Substitutions in a minibinder against a calcineurin-like phosphoesterase

The target is a calcineurin-like phosphoesterase domain-containing protein from Pseudomonadota, possibly a single domain of it: MKIQLLSDTHGSPYTLHPEADVIAHAGDFGNGLAAMRQFQAACNEAGKPYVFVLGNHDYYHENMSDVRLKLRNEPYLRAGKTVQIDGRTFVGGTLFSNFRQHQVSAEQFEQNCNLAQVSVADFAYIFDYLPNSQNERRITPEDYVRLYNEEWAWIRRFRGAADTIVLTHFPPNAACTAPQFAESPLNPYFVNDVDLTGFAYWFAGHTHTAMDANIQGCRVVINPLGYPDEIGRNGYRDGCLIEV

The starting design is a 76-residue minibinder: NEKEEELKEKILILFRALRGFGNPYDMHLALLELAKHANEEEIKKAVEAVGKEEGLSKEEVEEFFKKVMKMFKLLK

A model of the two together, with the target as the first chain:
Amino acid sequence: MKIQLLSDTHGSPYTLHPEADVIAHAGDFGNGLAAMRQFQAACNEAGKPYVFVLGNHDYYHENMSDVRLKLRNEPYLRAGKTVQIDGRTFVGGTLFSNFRQHQVSAEQFEQNCNLAQVSVADFAYIFDYLPNSQNERRITPEDYVRLYNEEWAWIRRFRGAADTIVLTHFPPNAACTAPQFAESPLNPYFVNDVDLTGFAYWFAGHTHTAMDANIQGCRVVINPLGYPDEIGRNGYRDGCLIEV
Amino acid sequence: NEKEEELKEKILILFRALRGFGNPYDMHLALLELAKHANEEEIKKAVEAVGKEEGLSKEEVEEFFKKVMKMFKLLK
């Protein structure tokens, strides 16, 4: 099976590779859902099966619970969903951020969350309902931790499943961090700390830095196109085909 | 001068990122460069310049400046 991977397309032009058996998009089609719908239309016109996750920007100016309900019958990966294509199992989700919960001191965890709250637009433009309520509020770093825990609890069930491909928006492991950002205090927001032992393939996005590497025995691939003013800067490969 | 234009460019990256546009790592790089090369007064001047270009009210400029300084405090 040949999978074309792309992510972080942000309204930039891309092509669907004729030899791709499946198109996988690791999220951030644009701000809101319109660009994701254009991706679906392009795949349908080309007659290509596809799977996707949403990135943080796809939720901008949206209510997260409403979006998840709207997309429930689509090849949109999240906790509790599998997609089967030609003998392969696709699982995943946005993954979000755990901010190193339980791996750092309570003080450092709070600092990680506070920095993200101030610095990252997600917490200004993504909405959800209050528990047991129809009242909306802005999503918080605490919500990201809860969502990470839910999505990781689902994904980890597939550890050791050789037929399984994981697709997330947020990268799983600190090794996905570009070297120039190794000391960044925002890394707890950008990448997580998953032990990748027992996973065969994991595709992701978000960092806008391409990679294709073996991490703990797992092939991790990120192929981010980027905003129009980033074209050629991120290491994006047109027609990135991954044979699985 | 050339320094003033460079600071303004970094502040514009922060402004766009806080509005949900741009690469999150570019925002981080801009924060690091501002922390290395600019004092509070130089940052305020750059924020006022970006605010003027983006059509921000005086209140919006002050709110944006406070947010930039809060990000610096949290980086330390």

At the start, the binder's second helix lies against the target's Phe181, Phe190 and the stretch from Ser184 to Leu186, while its fourth helix rests on a target helix carrying Leu115, Val118 and Ser119. The loop between the binder's first two helices reaches the target's Asn31, His57, Tyr227 and Glu230. Nothing here was measured: all structures and binding effects are computed predictions. Each round is compared with the parent, the best design up to that point.

1. Alanine 17 goes to lysine and asparagine 23 to lysine. In the binder's first helix, Ala17 only grazes the target's Ala121, while Asn23, in the loop, lies against the target's His208 and hydrogen-bonds to Glu230. The pair scores far below the parent and is dropped. The complex cannot be placed with confidence, so there are no new contacts to interpret. Lysine near a glutamate might look attractive, but either long, charged side chain could be at fault.

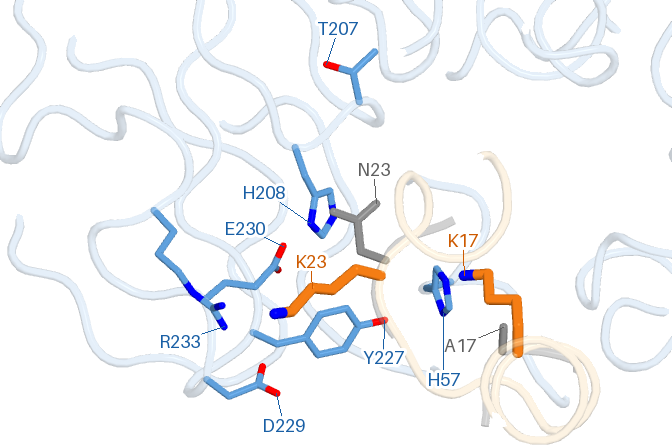
Asparagine 23 to lysine and alanine 17 to lysine near the target's His208, Tyr227 and Glu230, with old side chains gray, new ones orange and target residues blue. In every panel, a dashed line is a polar contact in that particular model; some don't hold up in repeat predictions, and the text doesn't count them.

2. At the same two positions, alanine 17 goes to glycine and asparagine 23 to phenylalanine, replacing the residue beside the target's Ala121 and the partner of its Glu230. This design is predicted to bind worse, and the parent stays. Phe23 packs against the target's Phe181, Phe190, Thr207 and His208, but the hydrogen bond to Glu230 is gone, as is a salt bridge from the binder's Asp26 to the target's Arg233. Gly17 still skims Ala121. Lost polar contacts may outweigh the new packing, or glycine may loosen the helix; the two cannot be separated.

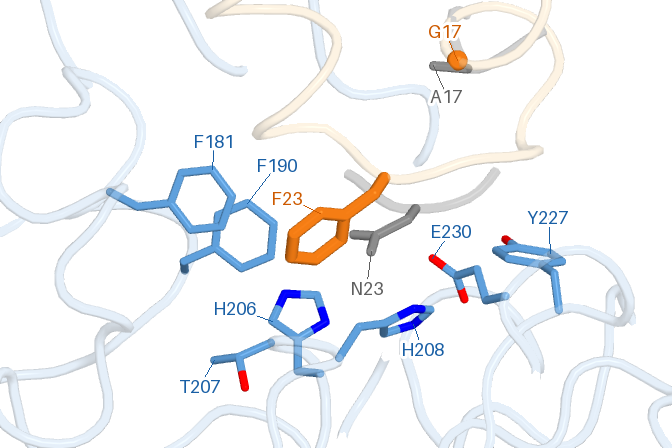
Asparagine 23 to phenylalanine and alanine 17 to glycine, with the target's Phe181, Phe190, His208 and Glu230.

3. Phenylalanine 21 goes to leucine, in the binder's loop, where the ring just brushes the target's Asn31 and Tyr227. Predicted binding is improved, and this design becomes the parent. Leu21 makes the same light contacts. Elsewhere the binder's Tyr25 gains the target's Ser184, while its His28 loses a hydrogen bond to that serine and the Asp26 salt bridge disappears. The contacts do not explain the gain, though a smaller hydrophobic side chain may let the loop settle more easily.

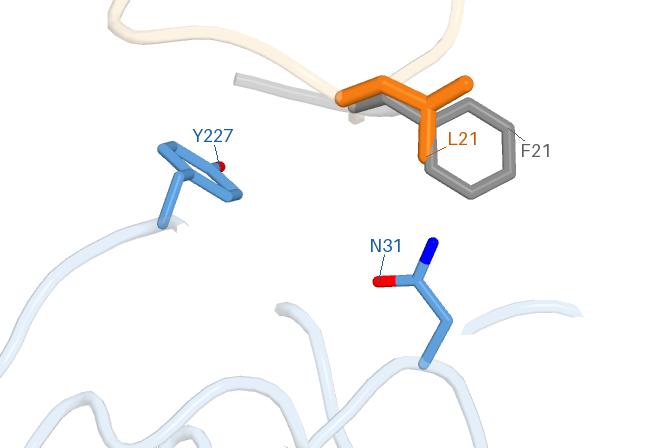
Phenylalanine 21 to leucine beside the target's Asn31 and Tyr227.

4. Leucine 21 goes to glutamate, putting a charge where the binder lightly touches the target's Asn31 and Tyr227. The substitution is predicted to be deleterious and is not kept. Glu21 finds no lasting partner, and the binder's Gly20 loses its backbone hydrogen bond to the target's His57, although the Asp26 salt bridge returns. A carboxylate probably prefers water here and may disturb the loop.

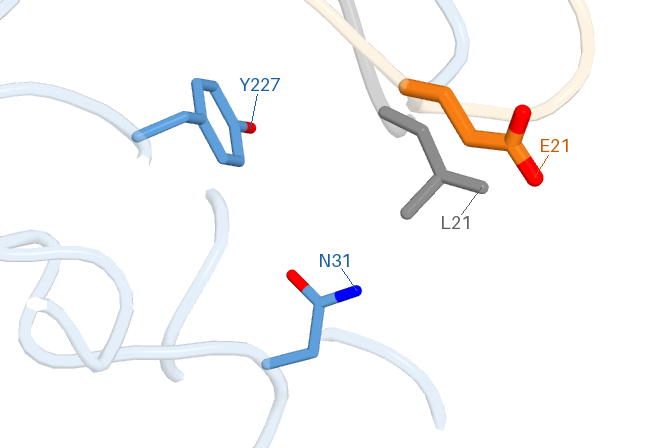
Leucine 21 to glutamate, shown with the target's Asn31 and Tyr227.

5. Asparagine 39 goes to serine and methionine 71 to isoleucine. The binder's Asn39 sits in a loop with no consistent target contact, whereas Met71, in the fourth helix, packs on the target's Val118 and Ser119. The result scores above the parent, and both substitutions are carried forward. Ser39 also stays clear of the target, Ile71 packs on Val118, and the binder's Leu75 slips off the target's Pro185. A compact, less flexible side chain could suit the surface at Val118, but neither substitution is tried alone, so neither can take the credit.

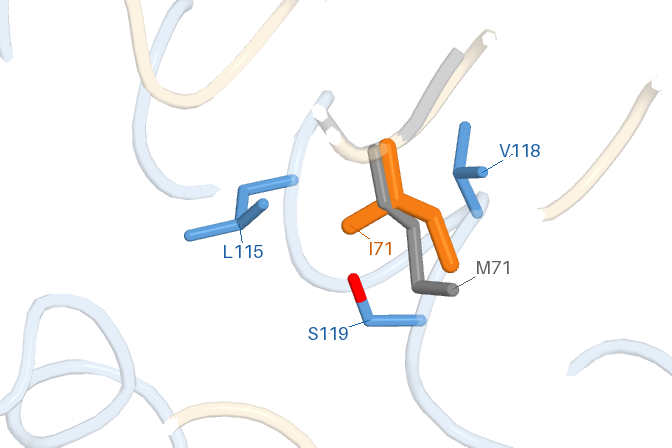
Methionine 71 to isoleucine against the target's Leu115, Val118 and Ser119.

6. Leucine 21 goes to glutamate on this new parent, in which the leucine still grazes the target's Asn31 and Tyr227. The variant is expected to be a weaker binder, so Leu21 stays. Again the glutamate holds no contact. Some packing is gained nearby, but the binder's Tyr25 loses the target's Ser184 and Phe190 and a hydrogen bond to Asn187. The same outcome on two parents suggests that this loop position prefers a nonpolar residue to an acid.

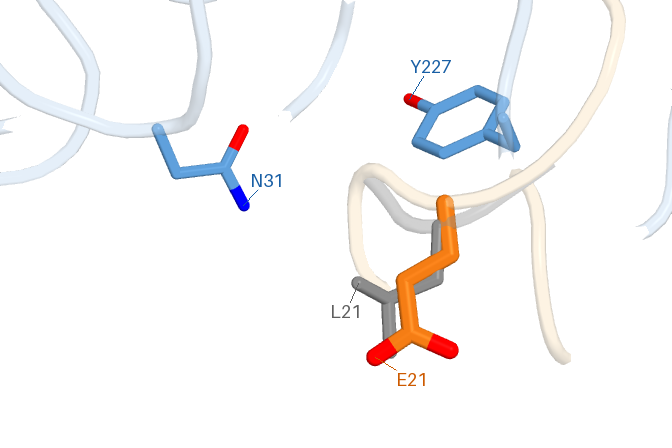
Leucine 21 to glutamate on the Ile71 parent, near the target's Asn31 and Tyr227.

7. Alanine 17 goes to proline, at the first-helix position that skims the target's Ala121. Predicted binding is sharply reduced, and the design is set aside. Pro17 touches Ala121 just as faintly, and the binder's Leu75 even regains the target's Pro185, so the contacts give no explanation. Proline lacks the amide hydrogen needed for helical hydrogen bonding and probably distorts the approach to the binding loop.

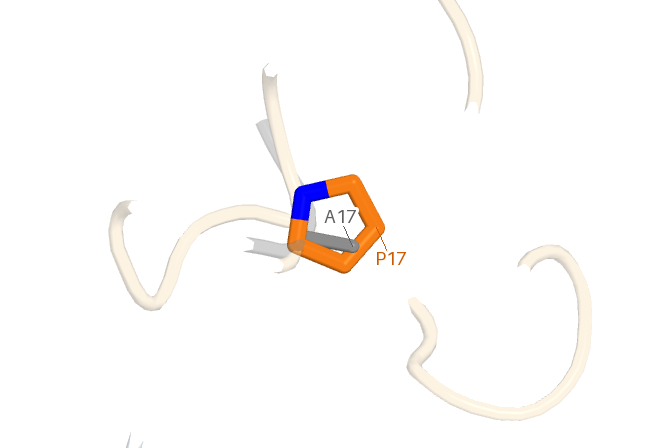
Alanine 17 to proline, with no target residue near enough to be drawn.

8. Leucine 21 goes back to phenylalanine and proline 24 to isoleucine. The binder's Leu21 brushes the target's Asn31 and Tyr227, and Pro24, at the start of the second helix, packs on the target's Phe190. Together they score below the parent and are discarded. Ile24 keeps Phe190 and adds His206 and His208, while Phe21 grazes only Asn31. The binder's Tyr25 shifts toward the target's Gln180 and away from Ser184, Asn187 and Phe190. Proline often suits the beginning of a helix, but undoing round 3 could itself account for the loss.

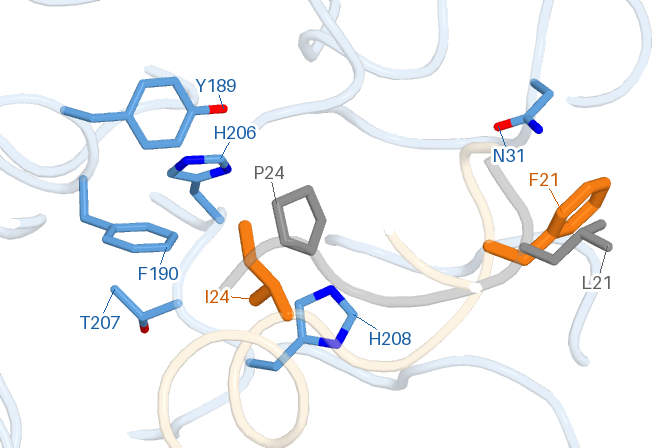
Proline 24 to isoleucine and leucine 21 to phenylalanine, with the old binder laid onto the new pose beside the target's Asn31, Phe190, His206 and His208.

9. Tyrosine 25 goes to threonine. This second-helix residue packs against the target's Phe181, Ser184, Asn187 and Phe190 and hydrogen-bonds to Asn187. The substitution is predicted to be roughly neutral, and the parent is retained. Thr25 keeps Phe181 and hydrogen-bonds to the backbone of the target's Thr207, while the binder's Asp26 recovers its salt bridge to Arg233. These polar contacts may offset the lost ring. Tyrosine is apparently replaceable, so its displacement in other rounds need not be why they fare worse.

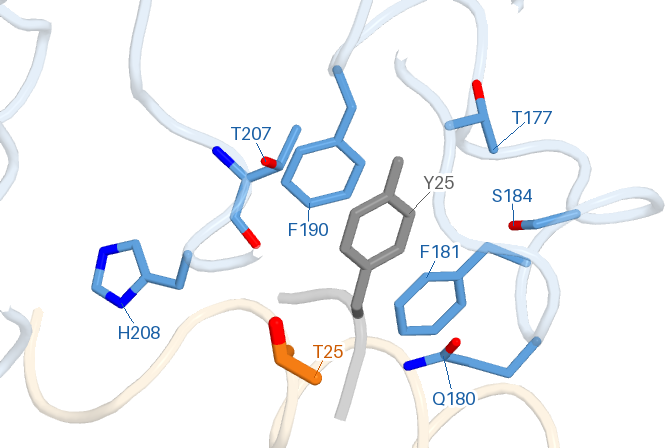
Tyrosine 25 to threonine among the target's Phe181, Ser184, Phe190 and Thr207.

10. Leucine 75 goes to methionine, near the end of the binder's fourth helix, where it rests on the target's Leu115. Predicted binding is essentially unchanged, and leucine stays. Met75 reaches Pro185 as well as Leu115, and the binder's His28 regains its hydrogen bond to the target's Ser184. Extra reach seems to bring little at this end of the interface.

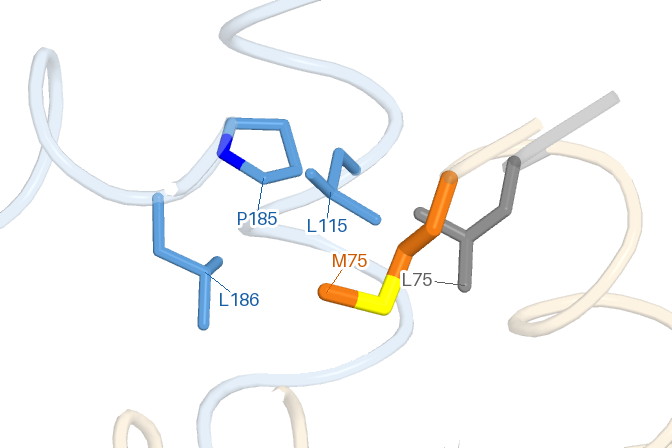
Leucine 75 to methionine next to the target's Leu115, Pro185 and Leu186.

11. Leucine 75 goes to valine, shortening the side chain that meets the target's Leu115. It scores about level with the parent and is not adopted. Val75 still packs on Leu115, and no other contacts change. Taken with methionine, this suggests that the position accepts hydrophobic residues of varied length.

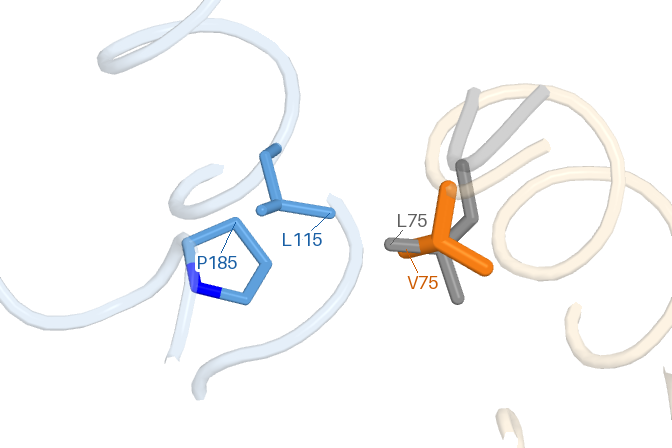
Leucine 75 to valine, with the target's Leu115 and Pro185.

12. Glycine 20 goes to serine. In the parent, this loop residue lightly touches the target's Asn31, His57, Tyr60, Ala121, Tyr125 and Tyr227. The variant is predicted to bind far worse and is dropped. Ser20 packs on Tyr60 and Tyr125, the binder's Asn23 and Pro24 pick up contacts, and its Tyr25 loses Ser184, Asn187 and Phe190. The likely reading is that even a small side chain shifts the loop in so enclosed a spot, or that the turn needs backbone angles best suited to glycine.

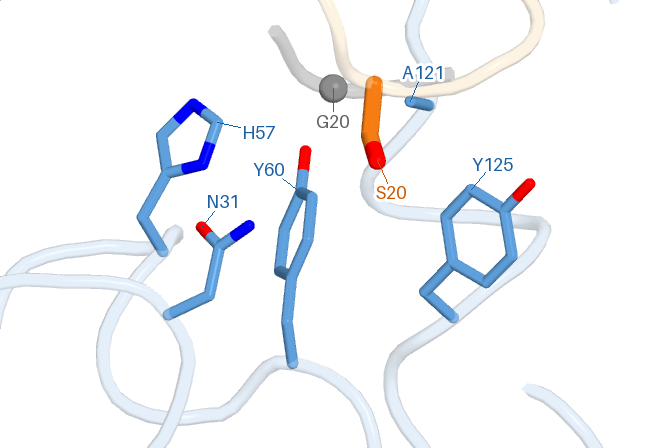
Glycine 20 to serine amid the target's Asn31, His57, Tyr60 and Tyr125.

13. Leucine 18 goes to isoleucine and leucine 75 to valine. Leu18, in the binder's first helix, packs on the target's Ser119, and Leu75 on its Leu115. The combination is predicted to be deleterious, so the parent stands. Ile18 leaves Ser119 and merely grazes Ala121 and Tyr125, while Val75 contacts Leu115 and Pro185. Since valine alone is neutral on this parent, Ile18 is the probable cause. Branching next to the backbone may deny it leucine's fit against the target helix.

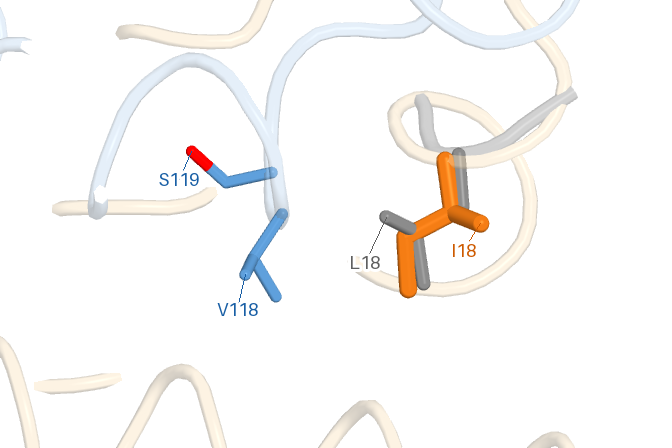
Leucine 18 to isoleucine near the target's Val118 and Ser119.

14. Histidine 28 goes to methionine, in the binder's second helix. By now the histidine makes only glancing contact with the target's Pro185 and Leu186. The new design is expected to be a stronger binder and becomes the parent. Met28 packs against the target's Leu115, Pro185 and Leu186, with no change in contacts elsewhere. A flexible, nonpolar side chain plausibly fills this hydrophobic patch better than a polar ring does.

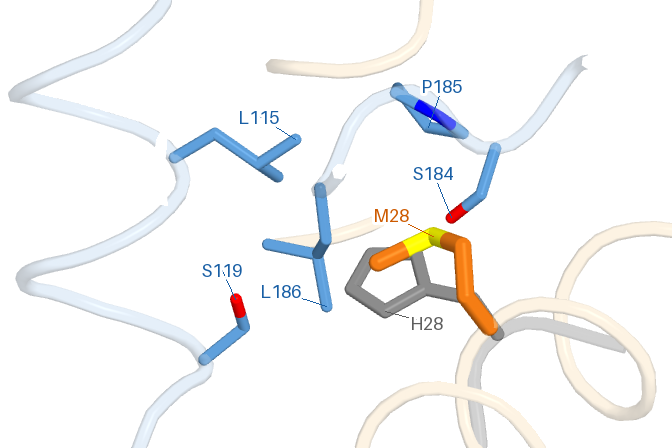
Histidine 28 to methionine facing the target's Leu115, Pro185 and Leu186.

15. Isoleucine 71 goes to tyrosine. In the current parent, this binder residue packs on the target's Val118 and Ser119. The substitution scores far below the parent and is not kept. Tyr71 packs on Val118 and hydrogen-bonds to its backbone, but the binder's Leu18, Lys70 and Leu74 lose the target's Ser119, Val118 and Leu115, respectively. The ring probably props the helices apart, at a cost the hydrogen bond cannot repay.

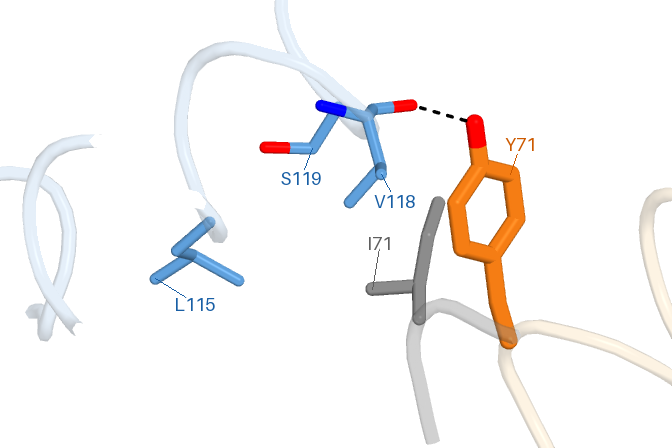
Isoleucine 71 to tyrosine against the target's Leu115, Val118 and Ser119.

16. Isoleucine 11 goes to alanine, at a position in the binder's first helix that has no persistent contact with the target. Predicted binding is about the same, and the parent is kept. Ala11 makes no stable contact either, which fits a position outside the interface.

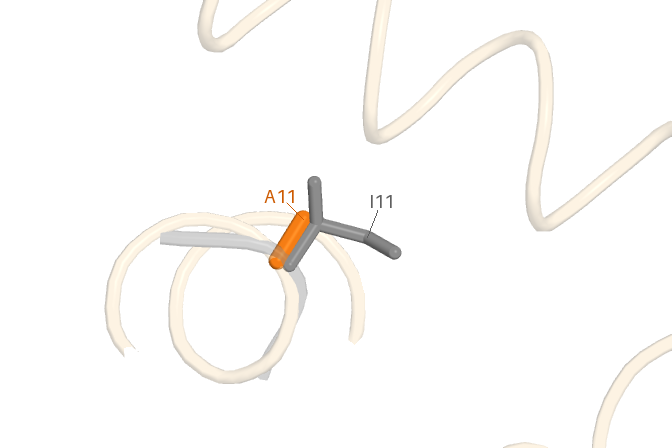
Isoleucine 11 to alanine, with no target residue close enough to appear.

The best design overall comes from round 14 and carries Leu21, Met28, Ser39 and Ile71. It scores far above the starting design, and its interface is predicted with confidence.

Its sequence is: NEKEEELKEKILILFRALRGLGNPYDMMLALLELAKHASEEEIKKAVEAVGKEEGLSKEEVEEFFKKVMKIFKLLK

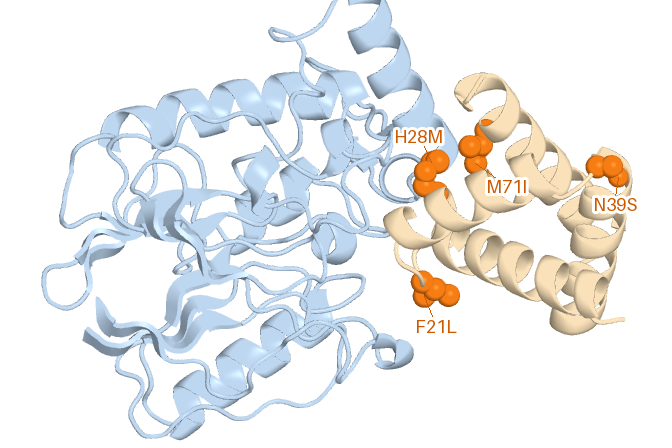
The final complex, with the target pale blue, the binder pale orange and the side chains that differ from the start as orange spheres.

Against this target, the predictions favor well-fitted nonpolar side chains over the patch formed by Leu115, Val118, Ser119, Pro185 and Leu186. On the binder, that means methionine at 28, leucine at 18 and an aliphatic residue such as isoleucine at 71, with Leu74 alongside; position 75 takes leucine, methionine or valine. Binder residues Pro24, Tyr25 and Leu29 cover the target's Phe181 and Phe190, though threonine serves about as well at 25. In the binder's loop, the predictions favor glycine at 20 and leucine at 21. Asn23 keeps its hydrogen bond to the target's Glu230, but is never replaced on its own.

The predictions argue against proline at 17, serine at 20, glutamate at 21, tyrosine at 71 and probably isoleucine at 18. Several of these add contacts and are still expected to weaken binding, so a new contact seems worthwhile only when the loop and helices around it can stay in place.